# Shaping a minibinder for an Lrp family regulator

The starting design is a 64-residue minibinder that lays its beta strands and neighboring loops against a DNA-binding Lrp family transcriptional regulator. All structures and outcomes here come from computation, not experiment.

Target sequence: MDELDEKVLRHLVRDGRATFAQVGDAVGLSASAVKRRVDRLVESGALRGFTAVVDPAALGWRTEAYVEVRCDGPVAPAELRRRLVEIPEVVEAVTVTGRADALLRLLAADVQHLERALERVRDELDVAATESVIVLSRLLDRARPGT

Starting binder: PEWKKFRDGDYTIFTARMAVPGIVAAQIVDPDLEVTRFYMEVDPDLTDEEVARLALDEYRRRNR

In silico complex, binder last:
């Protein structure tokens, strides 16, 4: 992969809807030269595809919660992971320091769906306690690309 | 959207039809418990079992 391929990739990361002509104007190539490079990047696997970054609420995931979990005794992280993969509402899970053993992030369609997911968490993980908070609004998320 | 669970050998497939007709969320759990999540477009008239098969096919295509 050469320096022009890297410029093409950076432009497409910023704007996945850019036409080959638009990318070409930005990096100093004709549209046909960009297309040839993009085709090669796809063939090699360096460019695996194009996707939209979508607000989960727009697709129907309208309730988000963070859940602290404390288990009834020592539990290996591998065992926690084995149980958590059975709960697709859990979209993030980490072990943490402090009183809790793990912190989970859940997405659900609504509060009733969230309640069922929390019951599943308690049953699957043999938890001593959970503490959960529902997200009201997201104030900052620097880990995501800008639009 | 609510998750449906399917098994195919050692793979576990979760699918959920989104509020936008024809968009499906998929989660594939492989035999090593590695999780892959993605969205896909399907014919909204397919059965849940057909959607799960398509989800596993798409996963395999992406992970060749």
């Amino acid at each position: 992969m050469d320096e022009l391929d890297e410029k093409v990739l950076r432009h497409l990361v910023r704007d996945g809807r850019a036409t080959f002509a638009q990318v070409g104007d930005a990096v100093g190539l004709s549209a046909s030269a960009v297309k040839r490079r993009v085709d090669r990047l796809v063939e090699s696997g360096a460019l695996r595809g194009f996707t939209a970054v979508v607000d989960p609420a727009a697709l129907g995931w309208r309730t988000e919660a963070y859940v602290e979990v404390r288990c009834d005794g020592p539990v290996a992280p591998a065992e926690l992971r084995r149980r958590l993969v059975e709960i697709p509402e859990v979209v993030e899970a980490v072990t943490v320091t402090g009183r809790a053993d793990a912190l989970l992030r859940l997405l659900a369609a609504d509060v009733q769906h969230l309640e069922r997911a929390l019951e599943r968490v308690r049953d699957e993980l043999d938890v001593a306690a959970t503490e959960s908070v529902i997200v009201l609004s997201r104030l900052l998320d620097r880990a995501r690309p800008g639009t | 959207p609510e998750w449906k669970k399917f098994r195919d050998g050692d793979y576990t497939i979760f699918t959920a039809r989104m509020a936008v007709p024809g968009i499906v969320a998929a989660q594939i759990v492989d035999p090593d418990l590695e999780v892959t999540r993605f969205y896909m477009e399907v014919d909204p008239d397919l059965t849940d079992e057909e959607v799960a098969r398509l989800a596993l096919d798409e996963y395999r295509r992406r992970n060749r």

The binder's Trp3, Ala16, Met18 and Tyr39 gather around the target's Trp61, while its Phe14, Val29 and Val35 cover a patch spanning target Val85 to Pro88. Salt bridges join binder Lys5 and Arg7 to target Glu86, and binder Glu34 to target Arg81.

Each mutant carries two binder swaps and is compared with the parent sequence, the best design up to that point.

## 1. Positions 2 and 34

Changing glutamate 2 to glutamine and glutamate 34 to proline is predicted to hurt binding. Position 2 has no lasting contact either way, but Pro34 gives up the salt bridge to target Arg81. Proline suits strands poorly, which may explain why neighboring Leu33 loses its hold on target Arg81 and Arg82. The parent sequence stays.

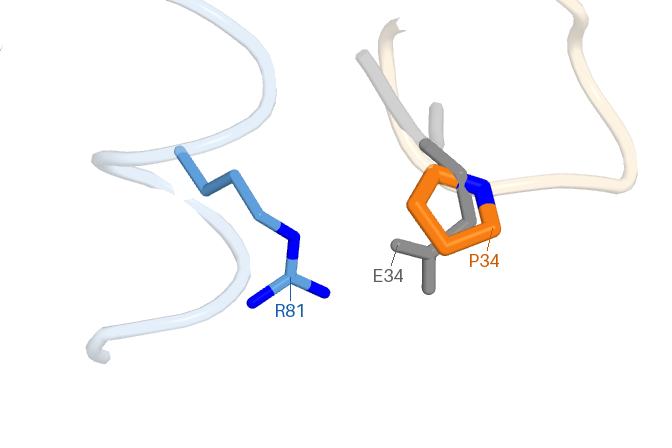
Glutamate 34 to proline beside target Arg81, with the old side chain gray, the new one orange and target residues blue. Each close-up shows one of several predicted models, with close polar atoms joined by dashes; some don't hold up in repeat predictions, and the text doesn't count them.

## 2. Positions 1 and 33

Swapping proline 1 to valine and leucine 33 to lysine leaves the complex's predicted stability about unchanged. Val1 keeps proline's contacts and adds a backbone hydrogen bond to target His113. Lys33 still rests against target Arg82, plausibly through its long hydrocarbon stem. Neither swap is kept.

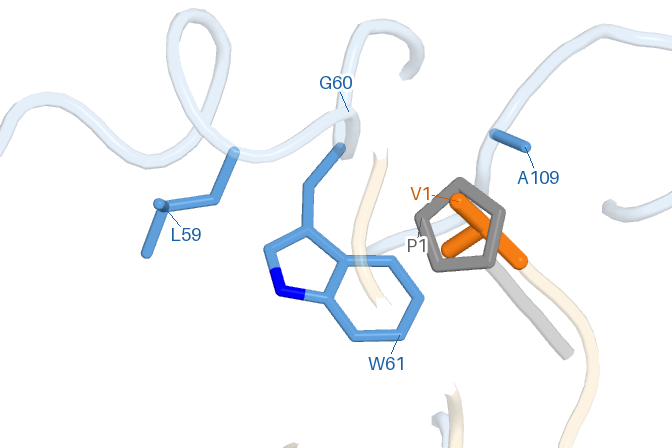
Proline 1 to valine near target Leu59, Gly60, Trp61 and Ala109.

## 3. Positions 16 and 27

Given alanine 16 to phenylalanine and glutamine 27 to serine, the binder is expected to bind better. On the second strand, alanine reaches only target Trp61, whereas the ring also meets His113. Ser27 abandons glutamine's contacts with target Val85 and Pro88, and binder Pro1 now hydrogen-bonds through its backbone to target Arg116. Filling space beside Trp61 is the likelier benefit, though neither swap is tested alone. This mutant becomes the parent sequence.

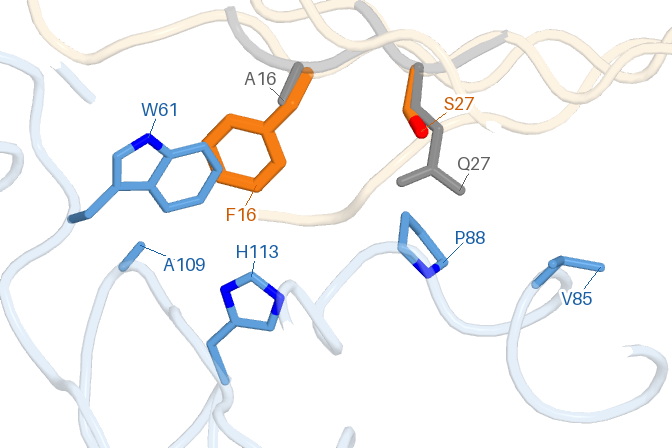
Alanine 16 to phenylalanine and glutamine 27 to serine, with target Trp61, Val85, Pro88 and His113.

## 4. Positions 2 and 39

The binder bearing glutamate 2 to aspartate and tyrosine 39 to arginine outperforms the parent sequence in predicted binding. Glu2 by now forms salt bridges with target Arg116 and Arg120, and the shorter Asp2 preserves them, still near the like-charged Glu89. Arg39 trades tyrosine's hydrogen bond to target Trp61 for one to the Leu59 backbone, while still lying against that leucine. Binder Phe16 also reaches target Ala109. Both swaps carry forward, their shares of the gain unresolved.

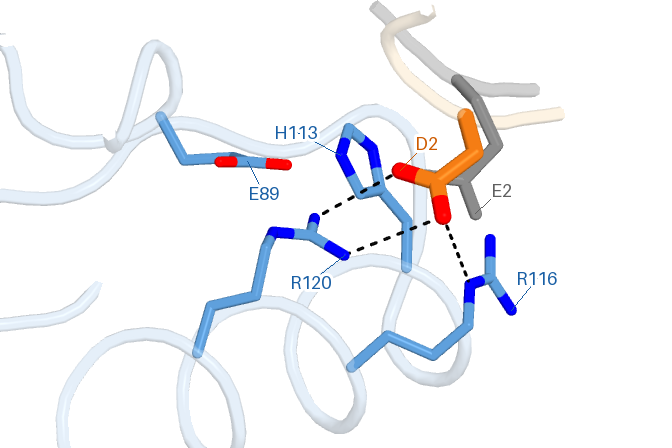
Glutamate 2 to aspartate among target Glu89, His113, Arg116 and Arg120.

## 5. Positions 7 and 46

Changing arginine 7 to lysine and leucine 46 to alanine neither helps nor hurts predicted binding. Lys7 only grazes target Glu86, so arginine's salt bridge appears dispensable, perhaps because binder Lys5 also pairs there. Position 46 stays clear of the target. The parent sequence stands.

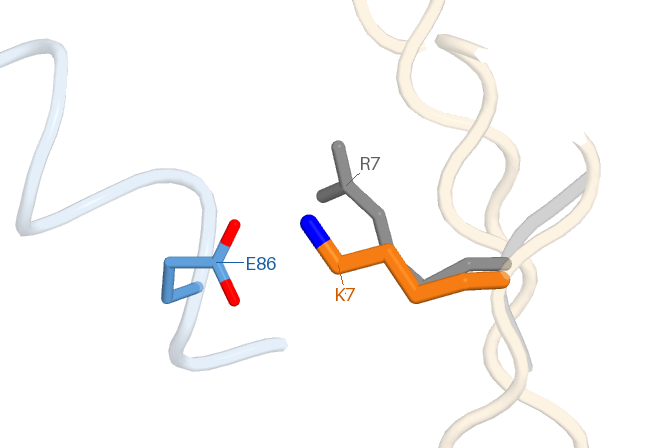
Arginine 7 to lysine beside target Glu86.

## 6. Positions 7 and 41

Pairing arginine 7 to lysine with glutamate 41 to glutamine leaves the modelled complex about as stable as before. The bridge to target Glu86 again lapses, and position 41 has no persistent contact, supporting the same reading. Neither swap is adopted.

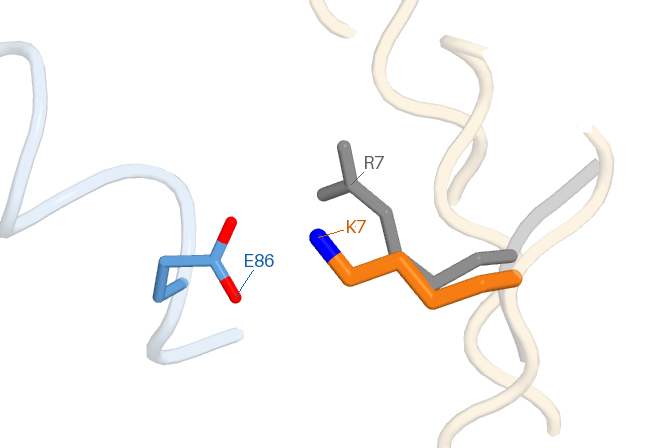
Arginine 7 to lysine, with target Glu86.

## 7. Positions 18 and 39

With methionine 18 to phenylalanine and arginine 39 to alanine, the binder is expected to bind far worse. Phe18 keeps target Trp61 and exchanges Gly60 for Leu59. Ala39 is too short to touch Leu59 or hydrogen-bond to its backbone, a plausible cost, though the rigid ring at 18 may contribute. Both swaps are dropped.

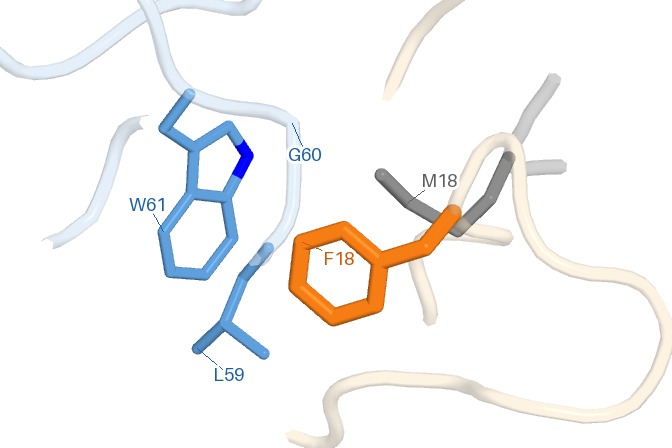
Methionine 18 to phenylalanine near target Leu59, Gly60 and Trp61.

## 8. Positions 2 and 33

The mutant bearing aspartate 2 to tyrosine and leucine 33 to alanine falls far below the parent sequence in predicted binding and is discarded. Tyr2 leans on target Arg116 but lacks the charge to pair with it or Arg120. Ala33 keeps the backbone hydrogen bond to target Arg81 but no longer reaches Arg82. Either loss could matter.

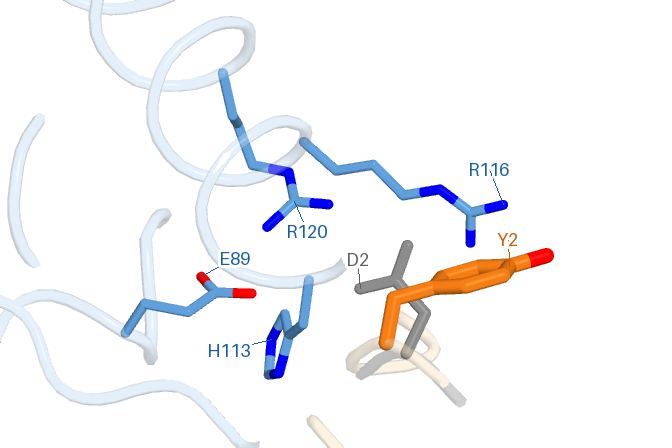
Aspartate 2 to tyrosine among target Glu89, His113, Arg116 and Arg120.

## 9. Positions 14 and 32

Changing phenylalanine 14 to tyrosine and aspartate 32 to alanine hurts predicted binding greatly. Tyr14 adds hydrogen bonds to target Glu86, and position 32 merely brushes target Arg81 in both forms. Elsewhere, binder Arg39 loses its bond to target Leu59, and Phe16 leaves target Ala109. Accommodating the hydroxyl may shift the binder, though removing a negative charge near Arg81 could also cost. The parent sequence stays.

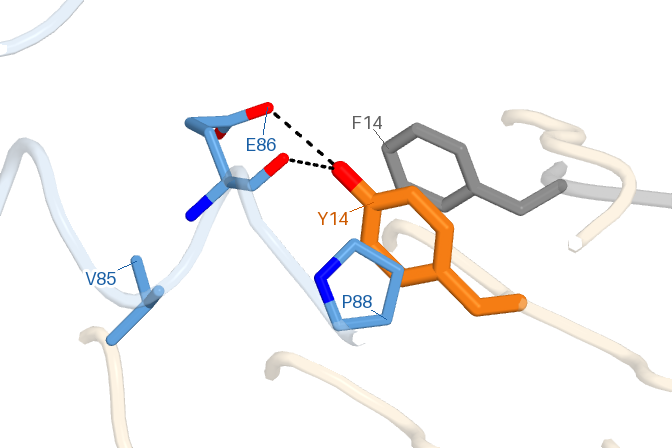
Phenylalanine 14 to tyrosine against target Val85, Glu86 and Pro88.

## 10. Positions 3 and 35

Swapping tryptophan 3 to leucine and valine 35 to threonine strongly destabilizes the predicted complex. The mutant cannot be placed reliably, so its contacts are unknown. In the parent sequence, Trp3 spans target Trp61, Pro88 and Glu89, and Val35 touches target Val85. Shrinking the first and making the second polar probably erodes hydrophobic contact. Neither swap is kept.

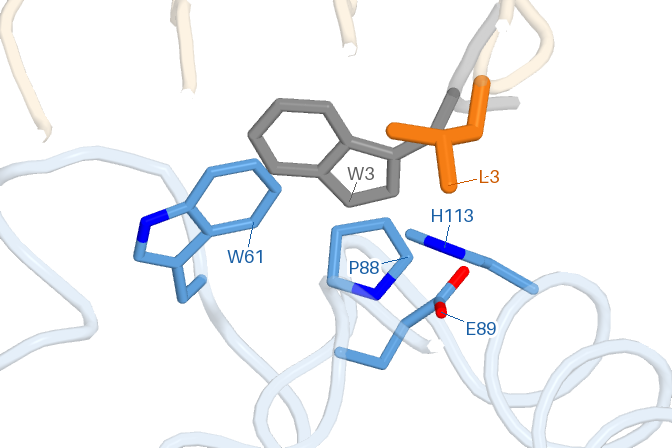
Tryptophan 3 to leucine, overlaid on the parent's pose, with target Trp61, Pro88, Glu89 and His113.

## 11. Positions 18 and 39

Given methionine 18 to glutamate and arginine 39 to methionine, the binder is expected to bind much worse. Glu18 hydrogen-bonds to target Trp61 but brings a charge into largely nonpolar surroundings. Met39 touches target Leu59 yet cannot donate arginine's hydrogen bond. Both may contribute, and both are dropped.

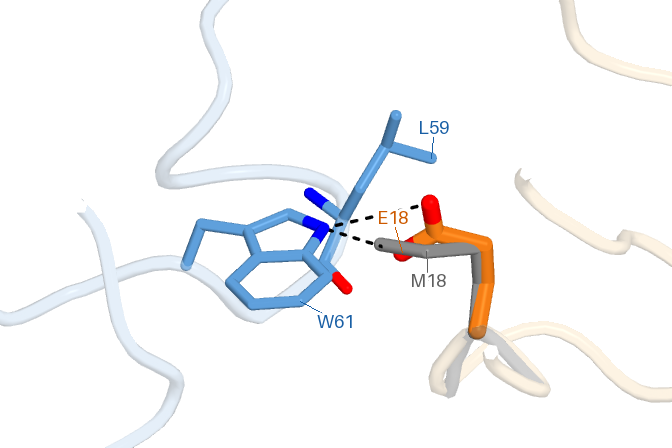
Methionine 18 to glutamate near target Leu59 and Trp61, with the old binder overlaid on the new pose.

## 12. Positions 16 and 58

The binder bearing phenylalanine 16 to methionine and glutamate 58 to aspartate underperforms the parent sequence in predicted binding. Met16 retains target Trp61 and His113 but not Ala109. Position 58, in the binder's helix, has no regular target contact, so losing the flat ring is the likelier cause. The parent sequence stands.

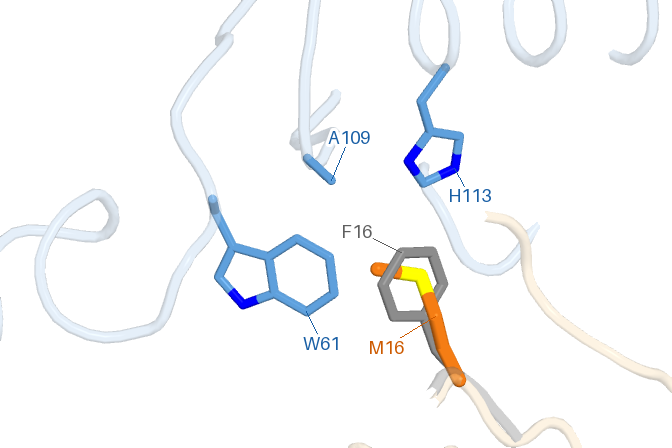
Phenylalanine 16 to methionine among target Trp61, Ala109 and His113.

## 13. Positions 1 and 16

Changing proline 1 to glutamine and phenylalanine 16 to tyrosine makes little difference to predicted binding. Gln1 keeps the backbone hydrogen bond to target Arg116. Tyr16 lies against target Trp61 and His113, hydrogen-bonding to the latter. It too loses Ala109, suggesting that the ring matters more than that contact. Neither swap is adopted.

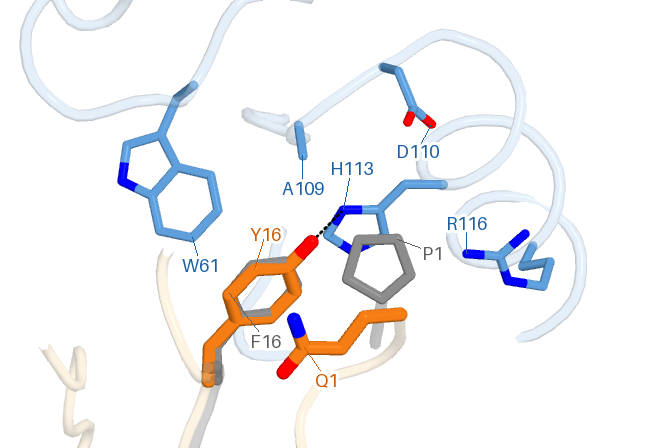
Phenylalanine 16 to tyrosine and proline 1 to glutamine, with target Trp61, Ala109, His113 and Arg116.

## 14. Positions 2 and 39

Swapping aspartate 2 to glutamine and arginine 39 to tyrosine greatly destabilizes the modelled complex. Neutral Gln2 only skims target Arg116, forfeiting the salt bridges. Tyr39 recovers its hydrogen bond to target Trp61 in place of arginine's to Leu59. Since tyrosine served in earlier parents, the lost charge is a strong suspect, though not isolated. Both swaps are dropped.

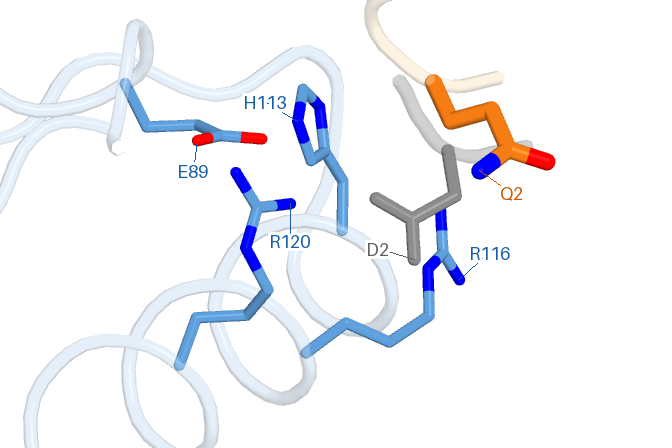
Aspartate 2 to glutamine among target Glu89, His113, Arg116 and Arg120.

## 15. Positions 25 and 37

With alanine 25 to glycine and arginine 37 to glutamine, the binder is expected to bind far worse. Gly25 loses a faint contact with target Trp61 and may loosen its strand. The shorter Gln37 misses the backbone of target Pro88, and binder Arg39 also loses its bond to target Leu59, suggesting a wider shift. The parent sequence stays.

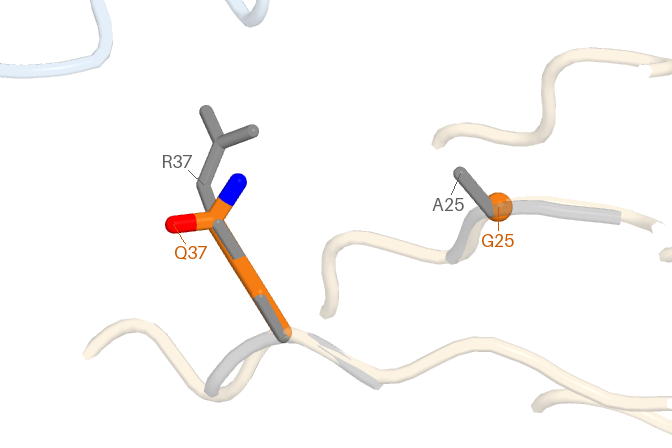
Arginine 37 to glutamine and alanine 25 to glycine, with the old binder overlaid on the new pose.

## 16. Positions 33 and 34

The mutant bearing leucine 33 to valine and glutamate 34 to lysine trails the parent sequence badly in predicted binding and is discarded. Val33 preserves leucine's contacts and adds target Val85. Lys34 replaces the salt bridge to target Arg81 with a like charge that hardly meets it, making the charge reversal the more probable cause.

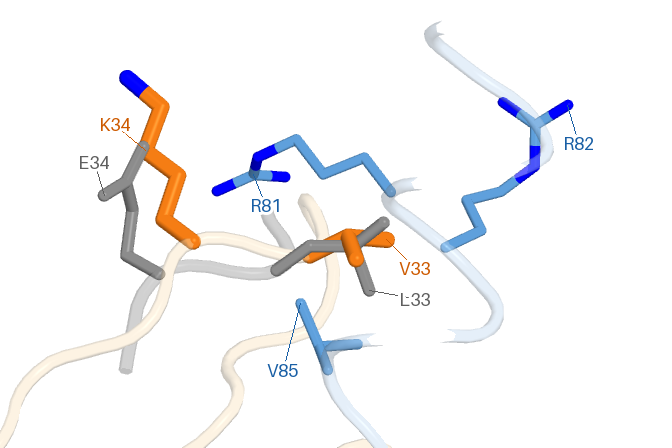
Leucine 33 to valine and glutamate 34 to lysine, with target Arg81, Arg82 and Val85.

## 17. Positions 3 and 5

Changing tryptophan 3 to histidine and lysine 5 to arginine hurts predicted binding severely. Arg5 maintains the salt bridge to target Glu86. His3 hydrogen-bonds to target Glu89 but no longer reaches Trp61, and binder Arg37 and Arg39 lose their bonds to the target backbone. As with leucine, a smaller side chain seems unable to replace tryptophan. Neither swap is kept.

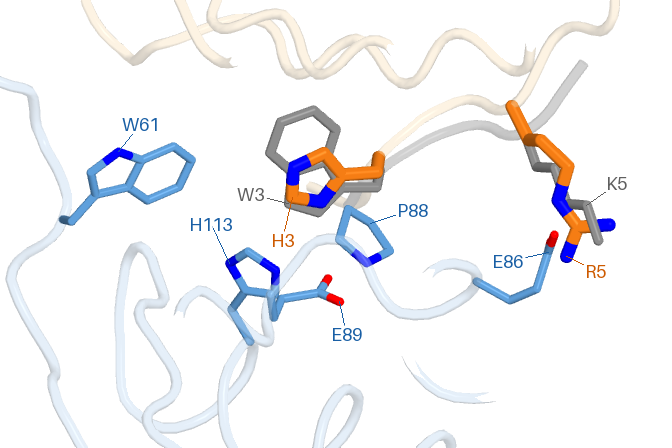
Tryptophan 3 to histidine and lysine 5 to arginine, with target Trp61, Glu86, Pro88 and Glu89.

## 18. Positions 1 and 16

Swapping proline 1 to glutamate and phenylalanine 16 to leucine sharply destabilizes the predicted complex. Glu1 loses the backbone hydrogen bond to target Arg116, and Leu16 retains target Trp61 but not His113 or Ala109. This fits a preference for a ring at 16, though Glu1 may share the blame. Both swaps are dropped.

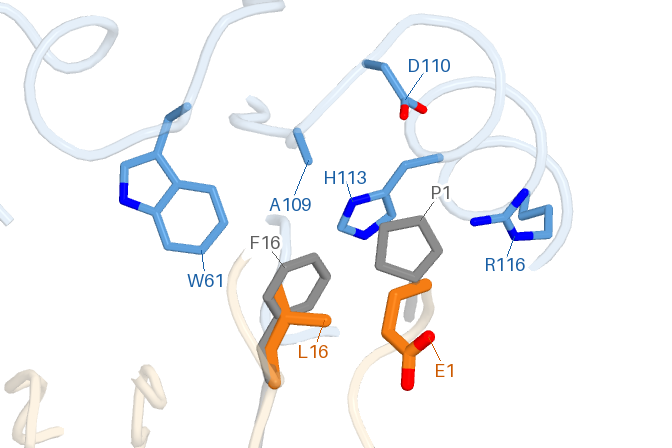
Phenylalanine 16 to leucine and proline 1 to glutamate, with target Trp61, Ala109, His113 and Arg116.

## What the target wants

The best design is mutant 4, which carries Asp2, Phe16, Ser27 and Arg39. Its interface is modelled with confidence, and it is predicted to bind far better than the start.

Final binder: PDWKKFRDGDYTIFTFRMAVPGIVAASIVDPDLEVTRFRMEVDPDLTDEEVARLALDEYRRRNR

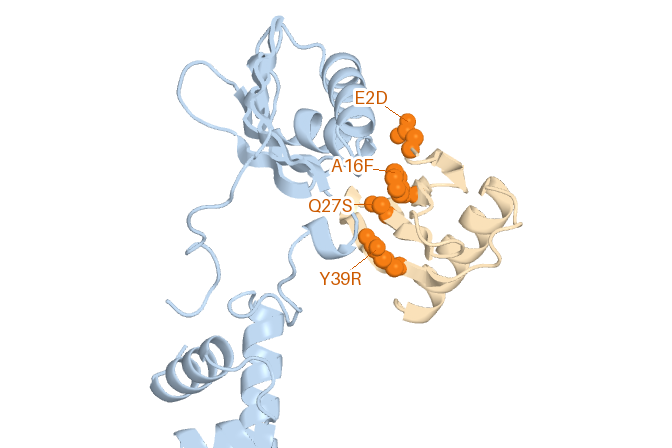
The final complex, with the target pale blue, the binder pale orange and side chains that differ from the start as orange spheres.

Because the swaps come in pairs, individual preferences are inferences. Around target Trp61, the predictions favor a binder with tryptophan at 3, phenylalanine or tyrosine at 16 and methionine at 18. Binder Phe14 and Val35 provide nonpolar cover for target Pro88 and Val85. Acidic side chains suit position 2, facing target Arg116 and Arg120, and position 34, facing Arg81. Arginines at 37 and 39 have the reach to hydrogen-bond to the target backbone at Pro88 and Leu59.

Binder positions 1, 7 and 33 accept some substitutions. The predictions disfavor shrinking Trp3, removing the ring at 16, stripping either acidic charge, or shortening Arg37 or Arg39. Polar groups at 14 or 18 also call for caution, since the hydrogen bonds they add come with much weaker predicted binding.